Q: How does a nanobody grip a surface that mixes oily side chains with charged groups and polar loops? That is the problem posed by this cupin from Actinomycetota.

The target is: MAGVEARSFDTPDETRTPDKTKIDVVRMGTTSAARFAFEPGWKWSECIKPVAGTESCQSRHVGVAESGRMHIVHEDGTEQEIGPGQAYVIEPGHDAWVVGDEGFVGFEFESRAAEEYAKDGHVREALERRRNLAWIPA

The starting nanobody, numbered sequentially along its chain, is: QVQLQESGGGLVQAGGSLRLSCAASGNIFSNDLMGWYRQAPGKEREFVAAINYLWKTFYADSVKGRFTISRDNAKNTVYLQMNSLKPEDTAVYYCASVFFLYWGQGTQVTVSS

In silico complex, binder last:
């Protein structure tokens, strides 16, 4: 793997176009990145829910907003509007919609390198120390 | 290139069991919801089950108590254990990465009476 990789979202490895949505995916070794573009009027419960079949979005999102505004409501009662320059984490159990007449553009990143460090290093050691706490996922 | 490959389908008598597997090749977004969907002849594709990155599970009412979804992140694989199968469970079963809308090619499940 080269020590430096750069990719353009204008020449992605894949593009997905669900309703009112464009998702451009680039892959760089163990790292994946996506540019999300959502049109005005996009709302997860209208555009994705009919395909997903869950009552709310159960995907996790970690990213940064470039343009437009997105309103998020979470089943835990919190809600927030995300706009340009904000980094965000959106946990499973939410609905979201584009606010106003400008589309929303955001970027999300995942790296398997961090997961592999957890398996081989410091995070694995920390998780093993927690085993005696009867940790149970949701 | 992300590809989802289902396996484990087949013909089974009513009351029987099958276990479906969905192996992902390439880098999928592990934060995405993974799900199983099915399409019977002449019907639209319908939701069956899903599992999120925290292992929380979701089921269609028609399969609750009979089907169990699970995941193995080390193998990049999602499973659907189908028990107490009924003729109305007959369908092509598809695995999906839900938010990104990646779909497998499907595996046939046929339940005879």
């Amino acid at each position: 793997m080269a020590g430096v990789e750069a990719r353009s979202f204008d020449t992605p490895d894949e593009t997905r176009t669900p309703d009112k949505t464009k998702i451009d995916v680039v892959r760089m070794g163990t790292t994946s990145a996506a540019r999300f573009a959502f049109e005005p009027g996009w709302k997860w419960s209208e555009c994705i829910k009919p395909v997903a079949g869950t009552e709310s979005c159960q995907s996790r999102h970690v990213g940064v907003a470039e343009s437009g505004r997105m309103h998020i409501v979470h089943e835990d009662g919190t809600e927030q509007e995300i706009g340009p320059g904000q980094a965000y984490v959106i946990e499973p159990g939410h609905d979201a919609w584009v606010v106003g007449d400008e589309g929303f553009v955001g970027f999300e990143f995942e790296s398997r390198a961090a997961e592999e460090y957890a398996k081989d290093g410091h995070v694995r050691e920390a998780l093993e120390r927690r085993r005696n706490l009867a940790w149970i996922p949701a | 290139q992300v590809q989802l490959q289902e396996s484990g389908g087949g013909l089974v008598q009513a009351g029987g069991s099958l276990r479906l597997s969905c192996a992902a090749s390439g880098n999928i977004f592990s934060n995405d919801l993974m799900g199983w969907y099915r399409q019977a002849p002449g019907k639209e594709r319908e939701f069956v089950a899903a599992i999120n990155y925290l292992w929380k599970t979701f089921y269609a009412d028609s399969v609750k108590g009979r089907f169990t979804i699970s995941r193995d992140n080390a193998k990049n694989t999602v499973y659907l254990q189908m028990n107490s199968l009924k003729p109305e469970d007959t369908a092509v079963y598809y695995c999906a990465s839900v938010f990104f809308l990646y779909w497998g090619q499907g595996t046939q499940v046929t339940v005879s009476s």

A: It has to cover the oily parts without leaving buried polar groups unpaired. All structures and binding outcomes here are computed, not measured. Each step mutates the running best, and only improvements are carried forward.

Q: In CDR1, binder F29 rests against target V25, S32, A33 and E110. Does F to V at position 29 weaken the interaction?

A: Yes, the predicted interaction is far weaker. Valine makes no steady target contact, probably because it is too short to reach the surface under the ring.

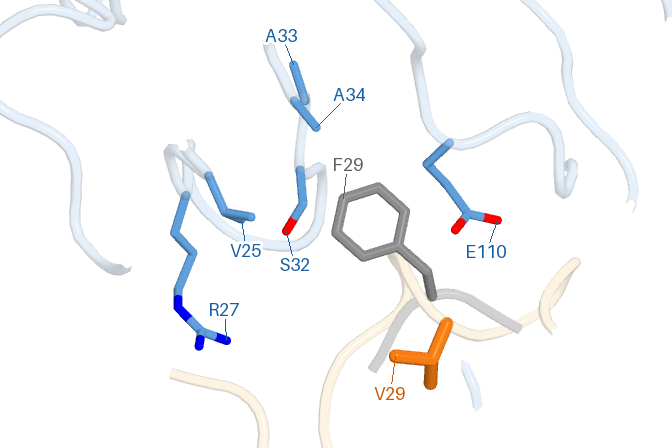
F to V at position 29, with the old side chain gray, the new one orange, and target residues including V25, S32, A33 and E110 blue. Here and below, any dashes link polar atoms that lie close in one sampled model; the text follows the consensus of the predictions, so the two can differ.

Q: Binder Y53, in CDR2, hydrogen-bonds to target R60 and E91 and lies against R60 and P92. Is Y to Q at position 53 tolerated without loss of affinity?

A: No, much of the predicted affinity is lost. Glutamine keeps only the packing against R60. Although polar, it apparently cannot reproduce tyrosine's hydrogen-bonding geometry.

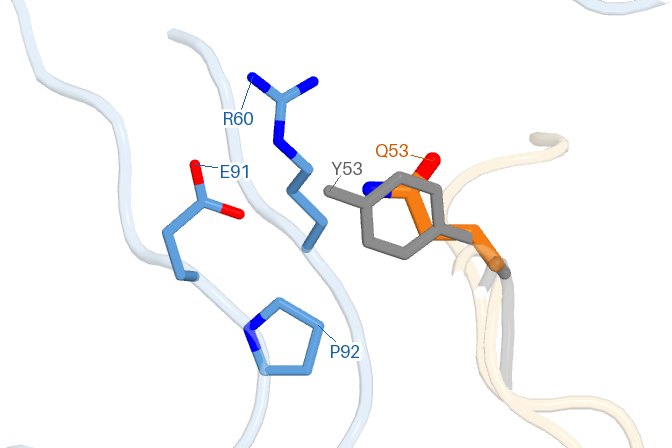
Y to Q at position 53, with target R60, E91 and P92.

Q: Binder D32, in CDR1, hydrogen-bonds to target S59. Does D to E at position 32 improve complementarity?

A: No, modelled binding worsens sharply. Glutamate only grazes S59, and binder F99 loses target F38. The charge is unchanged, so the extra length is the likely problem.

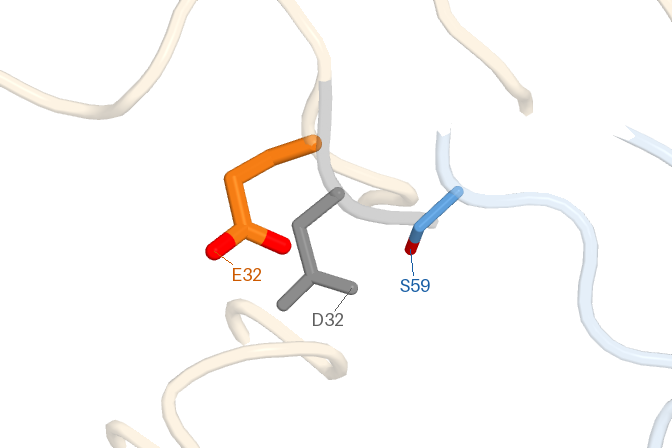
D to E at position 32, with target S59.

Q: Next door, binder L33 leans on target Q58 while its backbone hydrogen-bonds to S59. Does L to N at position 33 reduce binding?

A: Yes, it reduces predicted binding. Asparagine still meets Q58 and bonds to S59. Despite new contacts elsewhere, binder N52 loses its bond to Q58, and binder F99 and F100 lose some packing, suggesting that leucine helps seat the surrounding loops.

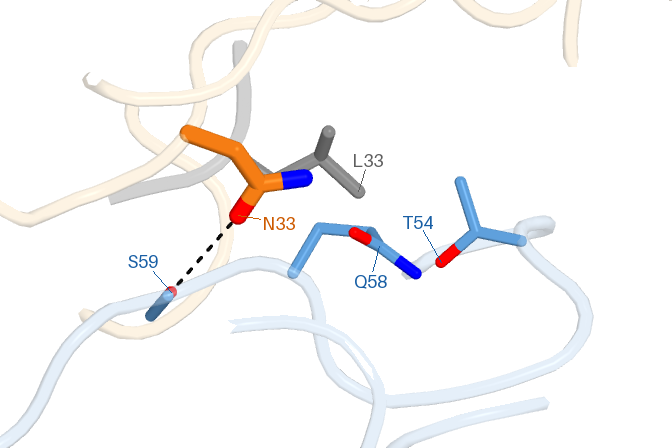
L to N at position 33, with target T54, Q58 and S59.

Q: Binder K56, in CDR2, merely brushes target E75. Does K to Y at position 56 weaken the interaction?

A: Yes, it is predicted to weaken greatly, and the binder cannot be placed reliably. Lysine's slight contact does not explain so large an effect.

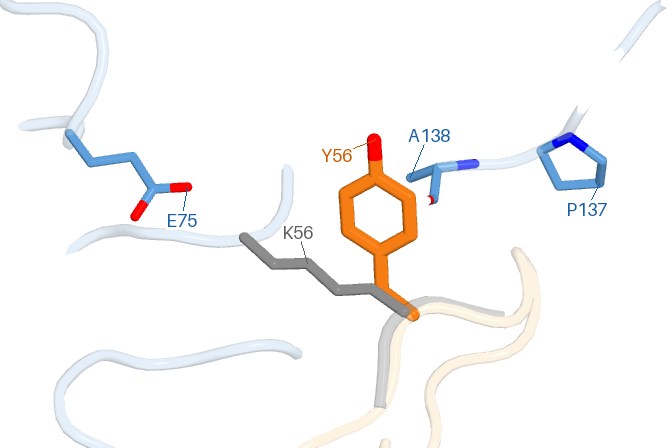
K to Y at position 56, overlaid on the earlier pose, with target E75, P137 and A138.

Q: Binder N52, also in CDR2, hydrogen-bonds to target Q58 and nestles against Q58 and P92. Is N to A at position 52 tolerated?

A: No, computed affinity falls steeply, and no dependable binding arrangement emerges. Alanine lacks the amide that engages Q58, which may be an important anchor.

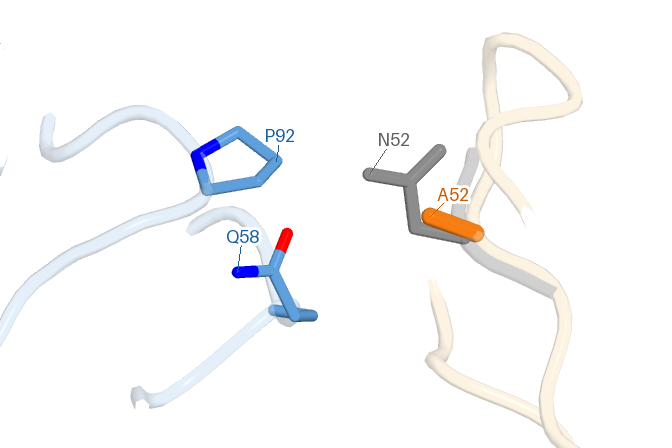
N to A at position 52, overlaid on the earlier pose, with target Q58 and P92.

Q: In CDR3, binder F99 sits among target F36, F38, W44, C57 and H61. Does F to I at position 99 improve the fit?

A: No, predicted binding is much worse. Isoleucine touches F36 and S59, and the binder shifts, rearranging neighbouring contacts. A smaller, branched side chain probably cannot fill this aromatic pocket as a flat ring does.

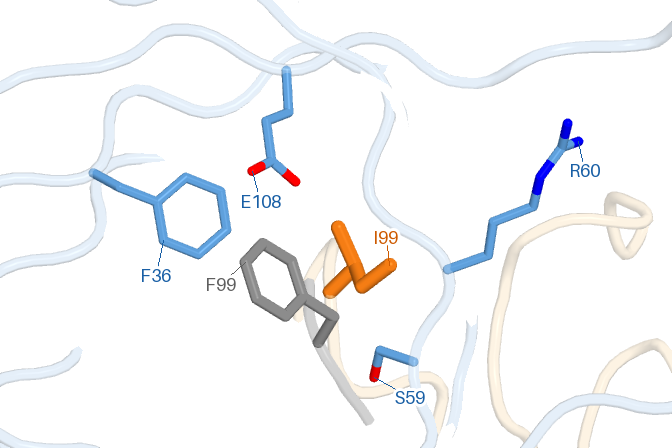
F to I at position 99, with the old binder overlaid on the new pose beside target F36, S59, R60 and E108.

Q: Binder F100 covers target I23, V25, A34 and F36, all on strands. Does F to L at position 100 reduce binding?

A: Yes, modelled binding drops. Leucine retains only F36, so it seems too small to span this hydrophobic patch.

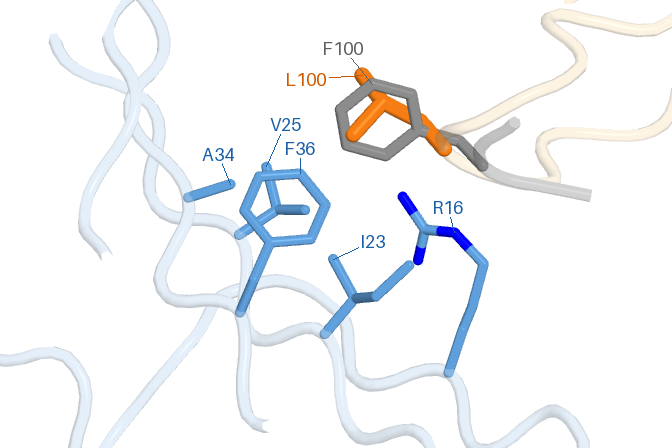
F to L at position 100, with target I23, V25, A34 and F36.

Q: Binder Y102, in CDR3, lies against target E14 and hydrogen-bonds to E14 and R27. Does Y to G at position 102 weaken the interaction?

A: Yes, the predicted interaction weakens. Glycine scarcely reaches target R16, and the binder moves. Losing the ring and hydroxyl is the likely cause, perhaps along with a more flexible loop.

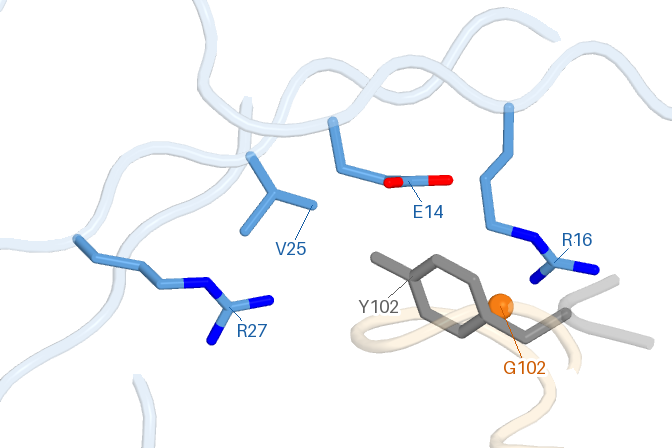
Y to G at position 102, with target E14, R16 and R27.

Q: Binder V98, also in CDR3, touches A52 in a target helix. Is V to F at position 98 tolerated without loss of affinity?

A: No, a large loss is predicted. Phenylalanine still touches A52, but the binder shifts, and its CDR1 loses contacts with target G29, S32 and A33. In this design, the ring may fit only by displacing the binder.

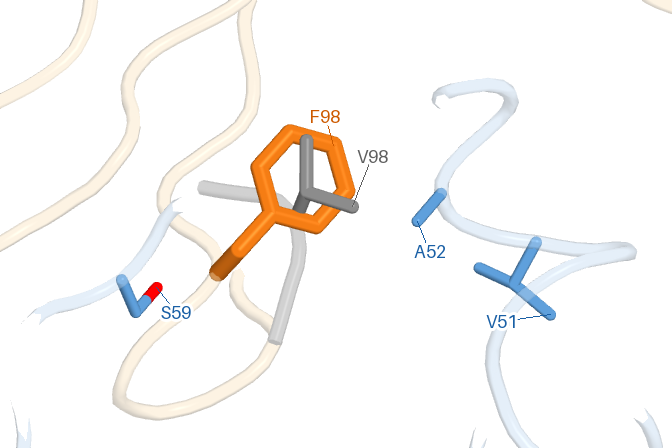
V to F at position 98, with target V51, A52 and S59.

Q: Binder F58, in CDR2, rests on target loop residues T54 and Q58. Does F to I at position 58 improve complementarity?

A: No, computed binding worsens. Isoleucine keeps Q58 but misses T54, and binder N52 lets go of Q58. The ring plausibly holds this cluster together.

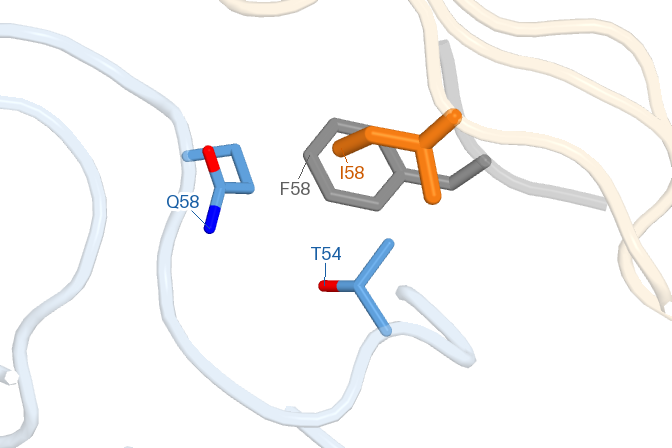
F to I at position 58, with target T54 and Q58.

Q: Returning to binder F99 in the target's aromatic pocket, does F to V at position 99 reduce binding?

A: Yes, predicted binding falls sharply. Valine reaches only target F36 and H61, and the binder moves. Like isoleucine, it suggests that being hydrophobic is not enough without the ring's size and shape.

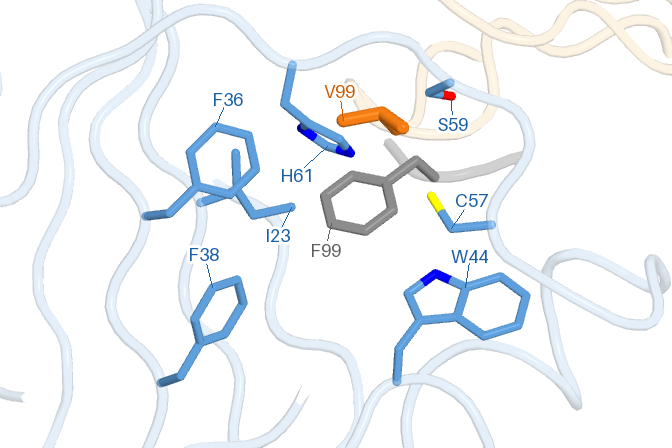
F to V at position 99, with target F36, F38, W44, C57 and H61.

Q: Binder Y53 bonds to target R60 and E91 and touches P92. Does Y to F at position 53 weaken the interaction?

A: Yes, the modelled interaction is far weaker, and the binder's placement becomes uncertain. Only the hydroxyl is removed, so this and the glutamine result both point to tyrosine's hydrogen bonds.

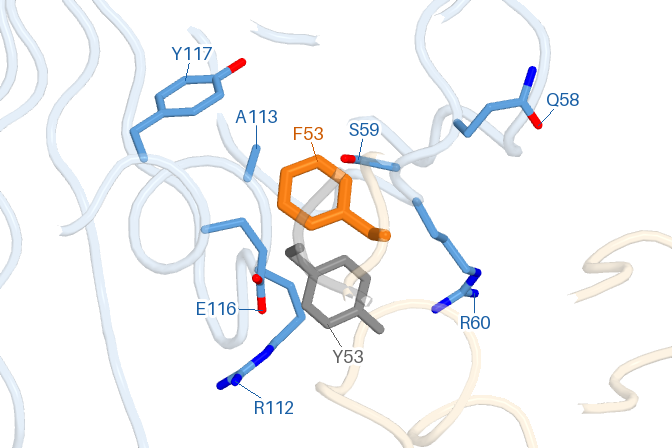
Y to F at position 53, with target residues including Q58, S59, R60 and R112.

Q: Binder L101, in CDR3, touches target P18, and its backbone hydrogen-bonds to R16. Is L to W at position 101 tolerated?

A: Yes, and predicted affinity even improves, making this the running best. Tryptophan keeps P18 and adds target V51. The R16 bond goes, while the backbone of binder V2 gains one to target E14. The broad ring probably helps by bridging a target loop and helix.

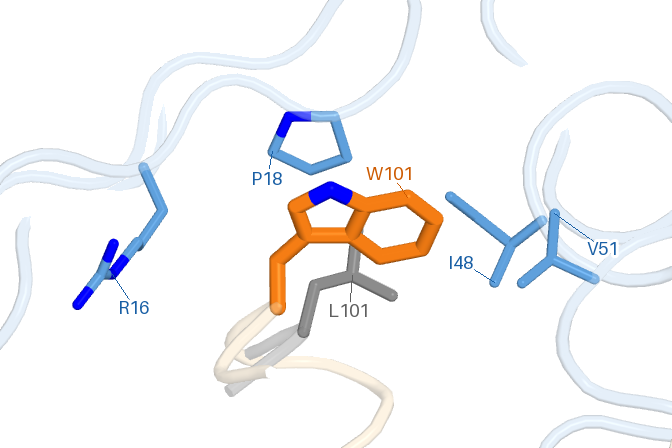
L to W at position 101, with target R16, P18, I48 and V51.

Q: With W101 in place, binder N52 still touches and hydrogen-bonds to target Q58. Does N to W at position 52 improve the fit?

A: No, predicted binding is far worse, with no trustworthy placement. Since small alanine and bulky tryptophan both fare badly, this spot seems to need a compact polar group.

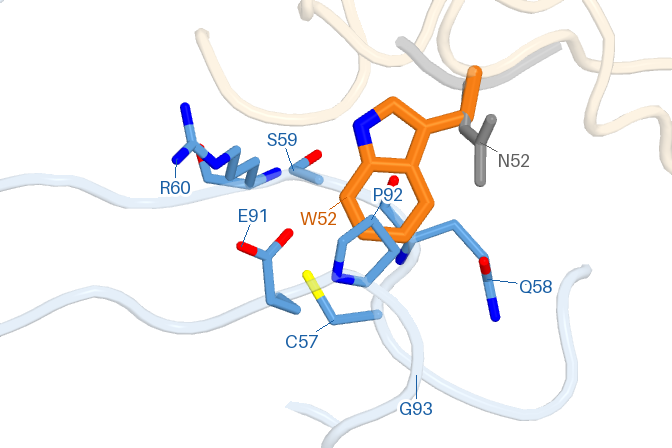
N to W at position 52, overlaid on the earlier pose, with target Q58, R60, E91 and P92.

Q: Binder V98 still sits against target A52. Does V to L at position 98 reduce binding?

A: Yes, computed binding drops greatly. Leucine keeps A52, but the binder shifts: its F29 loses target V25, and its D32 loses the bond to target S59. In this background, extra bulk again appears to unsettle CDR1.

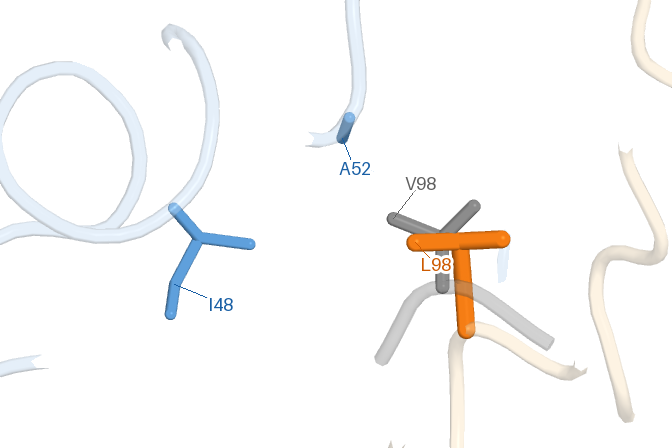
V to L at position 98, with target I48 and A52.

Q: Binder S30, in CDR1, hydrogen-bonds to target E110 through its side chain and backbone. Does S to L at position 30 weaken the interaction?

A: No, the predicted interaction tightens, and L30 joins W101 in the running best. Leucine keeps the backbone bond and lies against target R112. Binder N27 trades its bond to target G29 for packing against R112, and binder F99 gains target W42. Contact with arginine's long side chain may outweigh the lost serine bond.

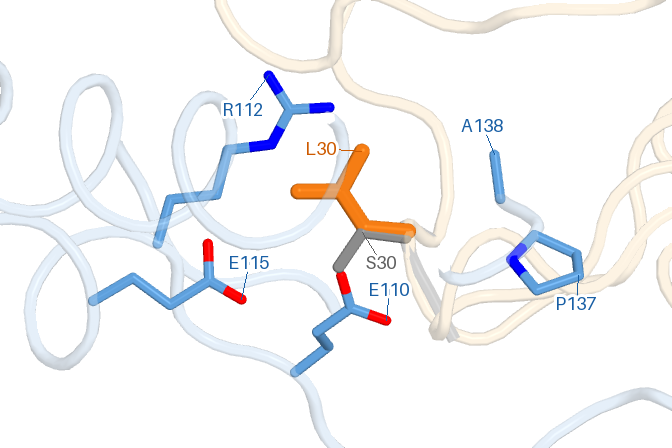
S to L at position 30, with target E110, R112 and E115.

Q: Now that the binder carries L30, with V98 still on target A52, is V to L at position 98 tolerated?

A: Yes, predicted affinity is essentially unchanged, so valine stays. Leucine touches target I48 as well as A52, while binder F99 loses target W42, W44 and C57, changes that may cancel. Perhaps L30 steadies CDR1 enough to absorb bulk that is otherwise costly.

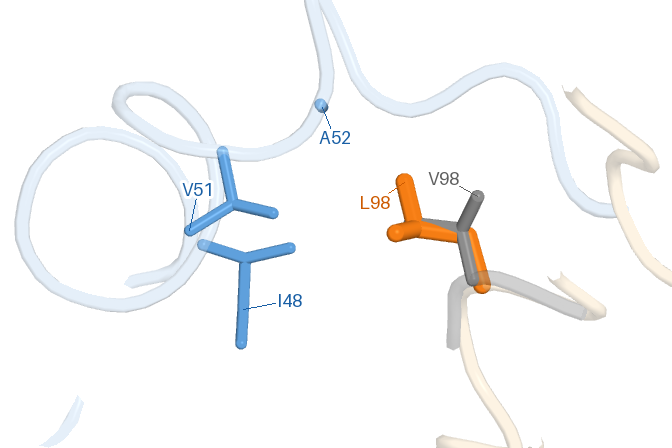
V to L at position 98, with target I48, V51 and A52.

Q: Which design is best overall?

A: The one combining L to W at position 101 with S to L at position 30. It is predicted to bind far better than the start, with a confidently modelled interface.

Its sequence is: QVQLQESGGGLVQAGGSLRLSCAASGNIFLNDLMGWYRQAPGKEREFVAAINYLWKTFYADSVKGRFTISRDNAKNTVYLQMNSLKPEDTAVYYCASVFFWYWGQGTQVTVSS

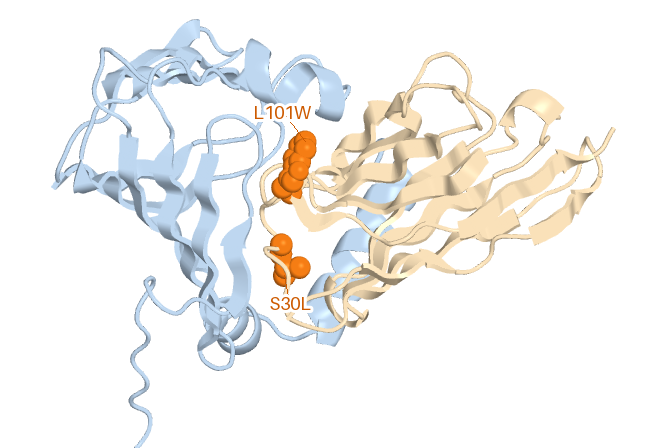
The final complex, with the target pale blue, the binder pale orange, and the changed side chains, L30 and W101, as orange spheres.

Q: What does this target want from a binder?

A: The predictions favor broad aromatic side chains on the binder: F99 in the aromatic pocket, F29 and F100 across the strands, F58 on a loop, and W101 between target P18 and V51. They also favor well-placed polar groups, pairing binder D32 with target S59, N52 with Q58, Y53 with R60 and E91, and Y102 with E14 and R27. Leucine suits binder positions 30 and 33, and lysine beats tyrosine at 56 for unclear reasons.

They argue against shrinking those rings, removing the hydroxyl of Y53, lengthening D32 or replacing N52. Valine is the safest choice at binder position 98, where tolerance for a larger side chain appears to depend on the rest of the binder.